Target, the tRNA(fMet)-specific endonuclease VapC from Eubacteriales: MKSNYICLDTSVFVKVLVEEEDSDKATSLMKNIIQSGQLIVLPSFAWAEVGTVLRKKRRRKELAIQEADDFWLEFRQFPGVEYLSDELLMDRAWKISRYFDMPTLYDAAFLAVAEIVKERTGEICEFWTADQRLVDQLNGRKDYVRWLKE

Starting nanobody: DVQLVESGGGLVQPGGSLRLSCAASGRTFSLFTMGWFRQAPGKEREFIGAISWLSGITYYAVSEKGRFTISRDNSKNTLYLQMNSLRPEDTAVYYCAASHHVRGLYRPERYDYWGQGTLVTVSS

Structure prediction before any mutation:
Amino acid sequence: MKSNYICLDTSVFVKVLVEEEDSDKATSLMKNIIQSGQLIVLPSFAWAEVGTVLRKKRRRKELAIQEADDFWLEFRQFPGVEYLSDELLMDRAWKISRYFDMPTLYDAAFLAVAEIVKERTGEICEFWTADQRLVDQLNGRKDYVRWLKE
Amino acid sequence: DVQLVESGGGLVQPGGSLRLSCAASGRTFSLFTMGWFRQAPGKEREFIGAISWLSGITYYAVSEKGRFTISRDNSKNTLYLQMNSLRPEDTAVYYCAASHHVRGLYRPERYDYWGQGTLVTVSS
Repeated sequence: MKSNYICLDTSVFVKVLVEEEDSDKATSLMKNIIQSGQLIVLPSFAWAEVGTVLRKKRRRKELAIQEADDFWLEFRQFPGVEYLSDELLMDRAWKISRYFDMPTLYDAAFLAVAEIVKERTGEICEFWTADQRLVDQLNGRKDYVRWLKE
Repeated sequence: DVQLVESGGGLVQPGGSLRLSCAASGRTFSLFTMGWFRQAPGKEREFIGAISWLSGITYYAVSEKGRFTISRDNSKNTLYLQMNSLRPEDTAVYYCAASHHVRGLYRPERYDYWGQGTLVTVSS
């Protein structure tokens, strides 16, 4: 039986909404998530990251005003997202960032979500990202990480 | 592939109501954005509204907000357009359409599959 849980990098969710490189892969992944009934689990700041990307694209005029509003609403109203925010997440993200010498906690928080979900439910929680730099930095040391491009 | 068949068109008096249906067959209906368009004689195809495969949100053309309601029943693979307070200028062929996208939904070229249309005539 497949896991009921999955974690997505902000870059992956944005590729479902905005046409970019590998949007076809992001769309296929999301449709599979929906068909499988998986719940997307995210760190609690993820809504701000998605919103920030959409705002930047609007300000650069890559999106019309209404497009940015519509995509924000699509994200906010998607029913399959749950946010995780507690002290275990914070501490796990700190530990991960220190281990890989990350400059911020944002990527580490997504990794921490995947790990905590596994610990609490016993189910593997894959983490999908489009960020090659993160994949390279992890160097295969986190076996639940999936690169969207491959 | 998805095959779409509209029904429910016909003659209706001004001020009347009509419910159009779009029966879908083929691949999973719930994984498509479903839209309604119409085309009056001599005019370009006009967006009425759409329902997103991602969020389930319904989008409407500004001019049609309040009179028309889009809904879908995934168990019956059917899309609906409820039209109220009909006017002679609503006379057109009405099309349902399906799209793999969640973006650019106002544009007919974003839709991958189309029905053949059903005629709605609003006249005394």

The site was largely helical. Target residues V16, L17, M30, I34 and F78 formed a hydrophobic patch, bordered by acidic E19, D70 and E74 and basic K31. The nanobody approached it mainly through CDR2 and CDR3. Numbering is sequential along each chain and follows no antibody scheme. All structures and binding effects here were predicted, and none was measured.

## Variant 1: Y59N

The binder's Y59, in CDR2, lay against target D70 and E74, hydrogen bonding to E74 and the D70 backbone. With asparagine there, computed binding went down sharply. No reliable pose emerged, but the shorter side chain probably could not replace the ring's reach and packing. The starting design remained the current lead.

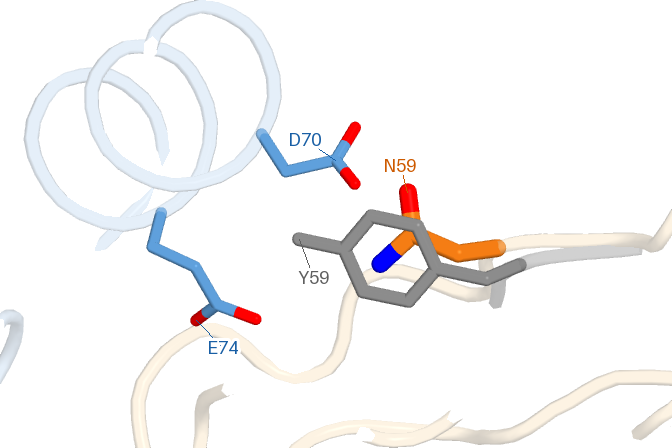
Y59N beside target D70 and E74, with the old side chain gray, the new one orange and target residues blue. Each close-up shows one of several predicted models, with close polar atoms joined by dashes; some don't hold up in repeat predictions, and the text doesn't count them.

## Variant 2: S55A

This CDR2 mutation removed the hydroxyl of S55, a residue that touched target Q77 and hydrogen bonded to E74 through both backbone and side chain. Predicted affinity was essentially unchanged, and serine stayed. Alanine kept the backbone bond and the packing while adding contact with target F78, suggesting that the hydroxyl was dispensable.

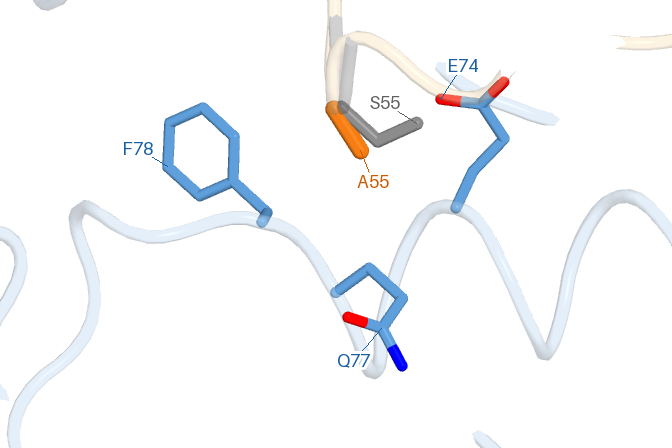
S55A with target E74, Q77 and F78.

## Variant 3: I57T

Threonine replaced I57, which rested on target L73 and Q77 from CDR2. The variant was predicted to bind worse and was set aside. T57 reached only L73, so the smaller, more polar side chain probably covered too little of the helix.

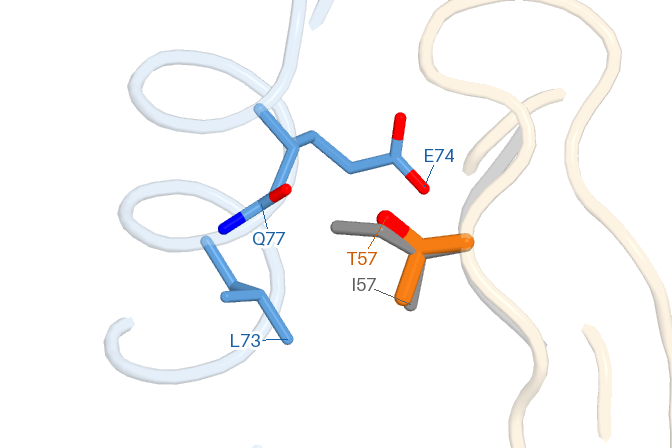
I57T with target L73, E74 and Q77.

## Variant 4: Y106R

In CDR3, Y106 hydrogen bonded to target D70. Mutating it to arginine was predicted to strengthen binding greatly, and this variant became the current lead. R106 formed a salt bridge with D70 and leaned on target Q66, so a long, positive side chain apparently suited this acidic edge. Elsewhere, binder L54 traded target V16 for F13, binder H100 gained a backbone hydrogen bond to target K31, and binder V102 met target E74.

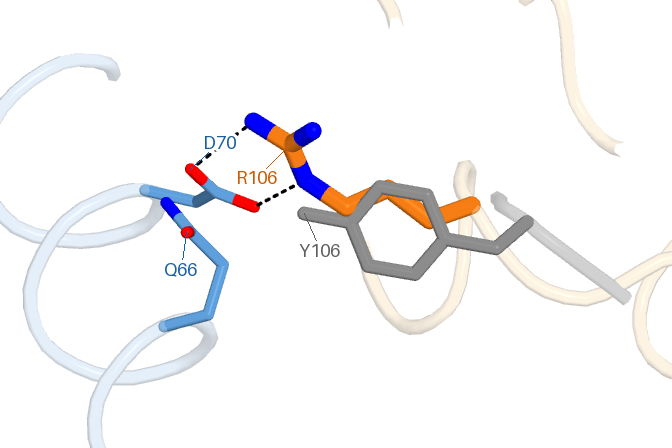
Y106R with target Q66 and D70.

## Variant 5: L54R

The binder's L54, in CDR2, sat among target F13, M30 and F78. Arginine in its place was computed to be highly unfavorable and was not kept. The complex could not be modelled with confidence, plausibly because burying a charge among hydrophobic residues is costly.

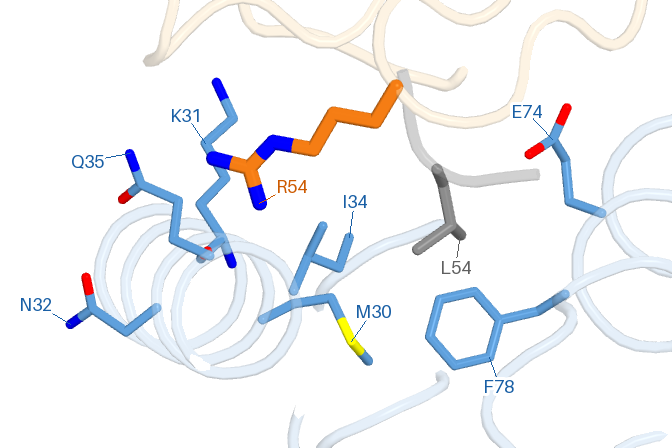
L54R laid onto the earlier design's pose, near target M30, I34, E74 and F78.

## Variant 6: Y59R

Arginine was next placed at binder position 59, where tyrosine contacted target D70, L73 and E74. Predicted affinity decreased steeply, so tyrosine stayed. R59 made a salt bridge with E74 and still touched D70, but lost the bond to the D70 backbone and the packing against L73 and E74. The contacts gained elsewhere with Y106R also vanished. Together with Y59N, this suggested that polar pairing could not substitute for the ring's fit.

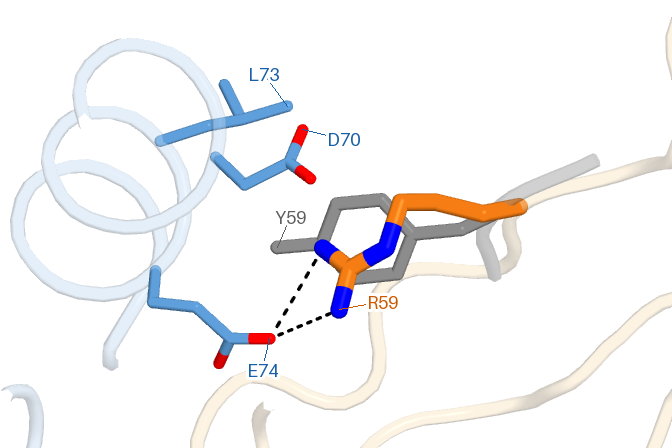
Y59R with target D70, L73 and E74.

## Variant 7: S55G

Glycine removed the binder's S55 side chain from its place against target E74 and Q77. This variant was predicted to bind far worse and was dropped. It gave no dependable pose. Since alanine had been tolerated, the likelier causes were lost packing from the beta carbon or a more flexible CDR2 loop.

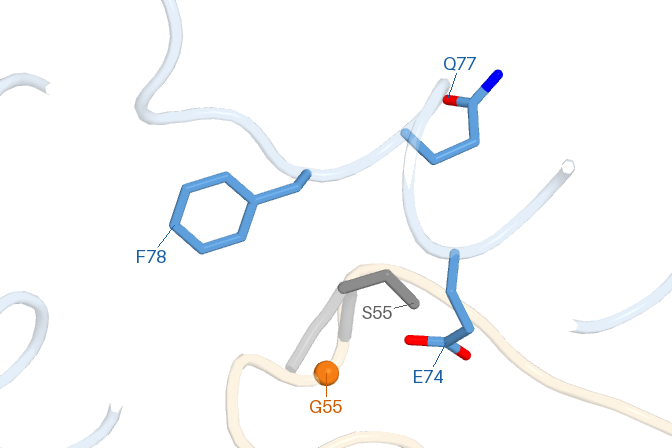
S55G laid onto the earlier design's pose, with target E74, Q77 and F78.

## Variant 8: L54F

Phenylalanine replaced the binder's L54, which touched target F13, M30 and F78. Computed binding went down by a wide margin, and leucine was retained. The ring kept those neighbours and added target V16, L17 and E74, so the contacts alone did not explain the loss. It may have crowded a space better shaped for leucine.

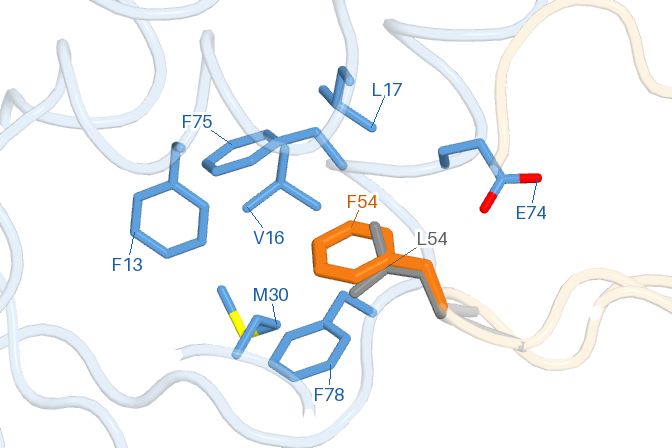
L54F among target F13, V16, L17, M30, E74 and F78.

## Variant 9: T28R, S52I and R103Y

These mutations spanned all three CDRs. Binder T28 only grazed target Q35, and binder S52 hydrogen bonded to target E74. Binder R103 formed a salt bridge with target E19, bonded to the V16 backbone and lay against L17 and F71. The combination was predicted to weaken binding severely and was discarded. No trustworthy pose resulted. Losing the polar contacts of S52 or R103 was a plausible cause, though no mutation was tested alone.

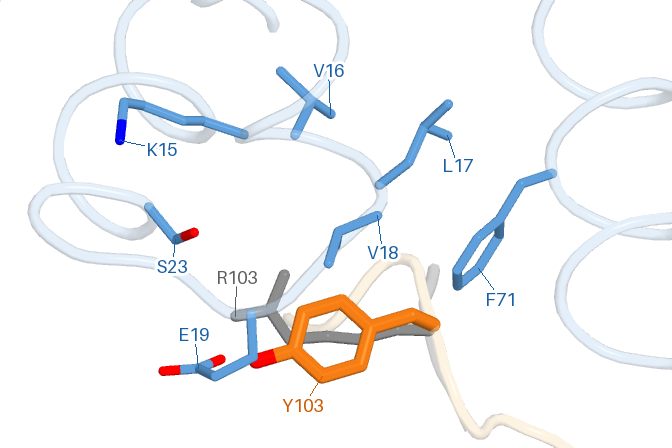
R103Y laid onto the earlier design's pose, near target V16, L17, E19 and F71.

## Variant 10: I57M

The binder's I57, in contact with target L73 and Q77, became methionine. Computed binding held about level, and the current lead kept isoleucine. M57 touched both residues, unlike threonine, suggesting that sufficient nonpolar bulk mattered more than exact shape.

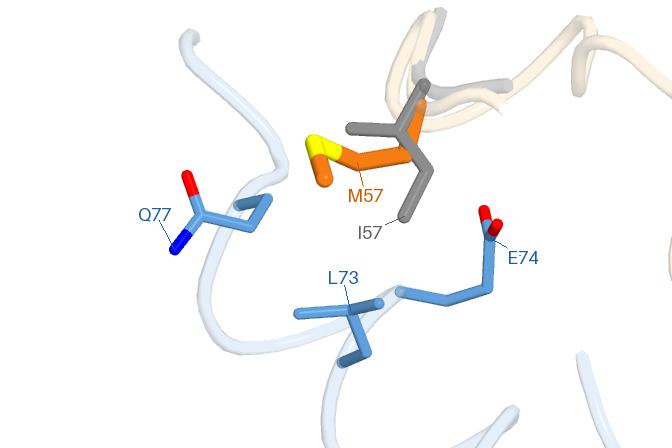
I57M with target L73, E74 and Q77.

## Variant 11: S55N

Asparagine lengthened the side chain at binder position 55, where serine hydrogen bonded to target E74 and touched Q77. The mutation was computed to be strongly unfavorable and was not adopted. N55 bonded to the target L73 backbone instead of E74. Other contacts shifted, with binder I57 leaving target L73 and binder R103 reaching target S23 and T27. Taken with alanine and glycine, this pointed to a need for a small side chain that preserved the backbone bond to E74.

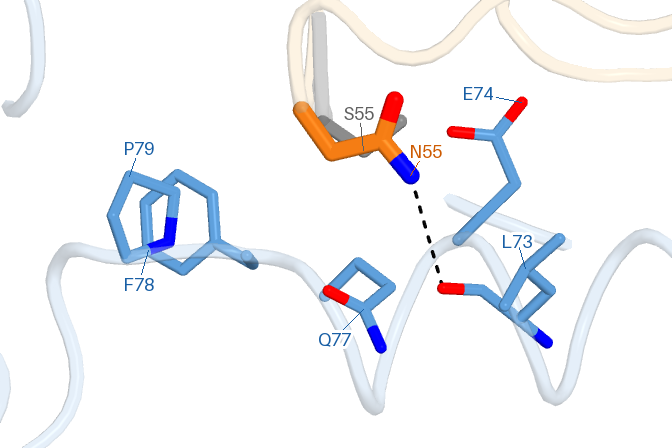
S55N with target L73, E74, Q77, F78 and P79.

## Variant 12: H100D

In CDR3, H100 made a backbone hydrogen bond to target K31. With aspartate there, predicted affinity increased, and H100D joined Y106R in the current lead. D100 kept that bond and added a salt bridge with K31, the likely source of the gain. Binder V102 also moved from target E74 back to L17, and binder L54 lost target F13.

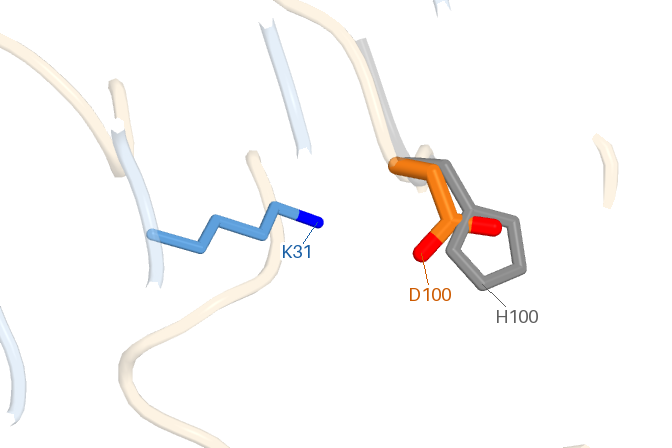
H100D with target K31.

## Variant 13: T28H, L105Y and R107H

Before these mutations, T28 in CDR1 had no stable partner. In CDR3, L105 brushed target D70 and E74, while R107 formed a salt bridge with target E67. The variant was predicted to bind worse and was not carried forward. H28 hydrogen bonded to target Q35 and Y105 to target D70, but H107 made no lasting contact, and binder R106 lost its salt bridge with D70. Y105 may have displaced R106, although the effects could not be separated.

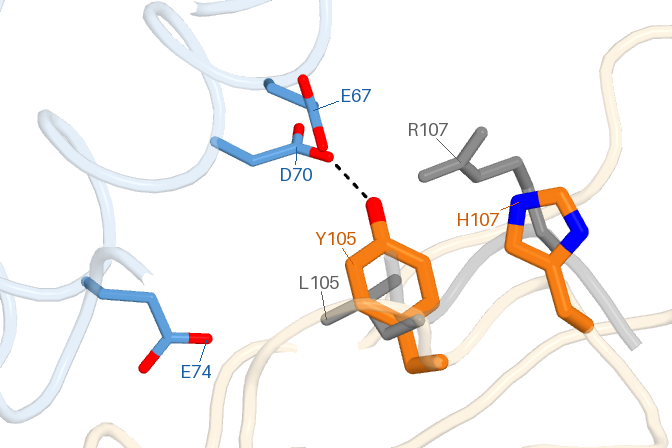
L105Y and R107H with target E67, D70 and E74.

## Variant 14: T28P

Proline replaced the binder's T28, which had no persistent contact with the target. Predicted affinity barely moved, and threonine stayed. P28 was equally unengaged, consistent with a peripheral position.

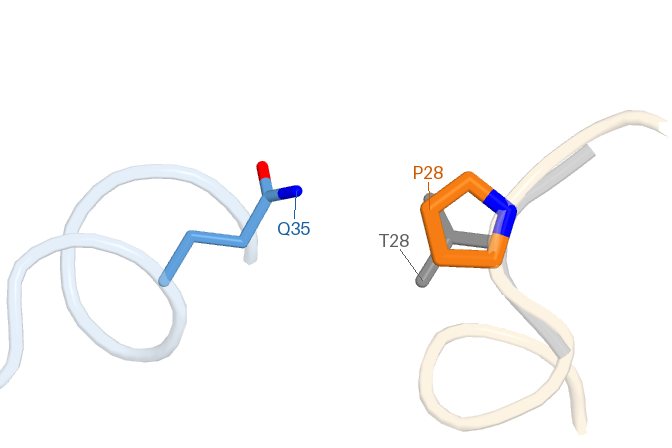
T28P with target Q35.

## Variant 15: F32L, I57W and R107E

Of the binder residues mutated here, F32 in CDR1 had no regular target contact, I57 touched target L73 and Q77, and R107 paired with target E67. Computed binding went up, and all three mutations entered the current lead. W57 rested on Q77 alone, while L32 and E107 made no sustained contact. The contacts did not explain the gain, and no single mutation could be credited. The E67 salt bridge was evidently dispensable in this combination.

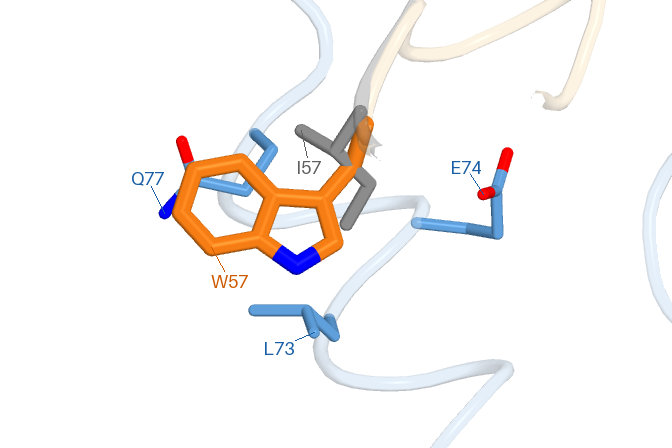
I57W with target L73, E74 and Q77.

## The resulting design

The best design carried F32L, I57W, H100D, Y106R and R107E. It was predicted to bind far better than the starting nanobody, with a confidently modelled interface.

Its sequence: DVQLVESGGGLVQPGGSLRLSCAASGRTFSLLTMGWFRQAPGKEREFIGAISWLSGWTYYAVSEKGRFTISRDNSKNTLYLQMNSLRPEDTAVYYCAASDHVRGLREPERYDYWGQGTLVTVSS

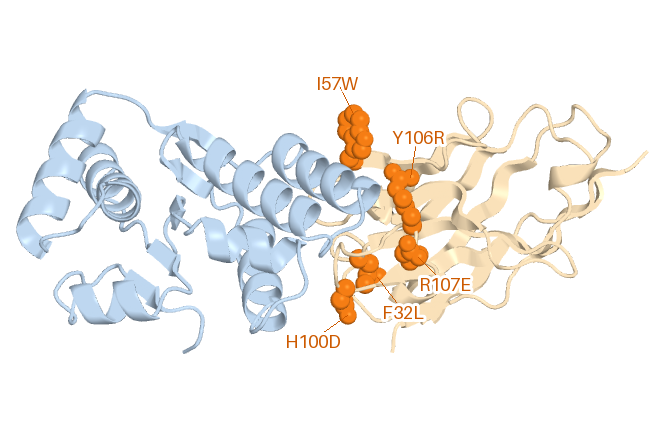
The whole final complex, with the target pale blue, the binder pale orange and side chains that differ from the start as orange spheres.

## What the predictions favored

The predictions favored a closely fitted CDR2 with complementary charges around it. Binder W53, which was never varied, and L54 covered the hydrophobic patch around target V16 and M30, with leucine preferred to a charged or aromatic replacement. Binder S52, S55 and Y59 converged on target E74. Position 55 suited serine or alanine, and position 59 suited tyrosine. Position 57 accepted sizeable hydrophobic side chains against target Q77, while position 28 appeared to contribute little.

In CDR3, the clearest predicted gains came from arginine at 106 facing target D70 and aspartate at 100 facing target K31. Binder R103 supplied another charge pair, with target E19, though its role was never isolated.

The predictions argued against charge or extra bulk at binder position 54, glycine or asparagine at 55, a small polar residue at 57, and asparagine or arginine at 59. More tentatively, they disfavored neighbouring mutations that separated binder R106 from target D70.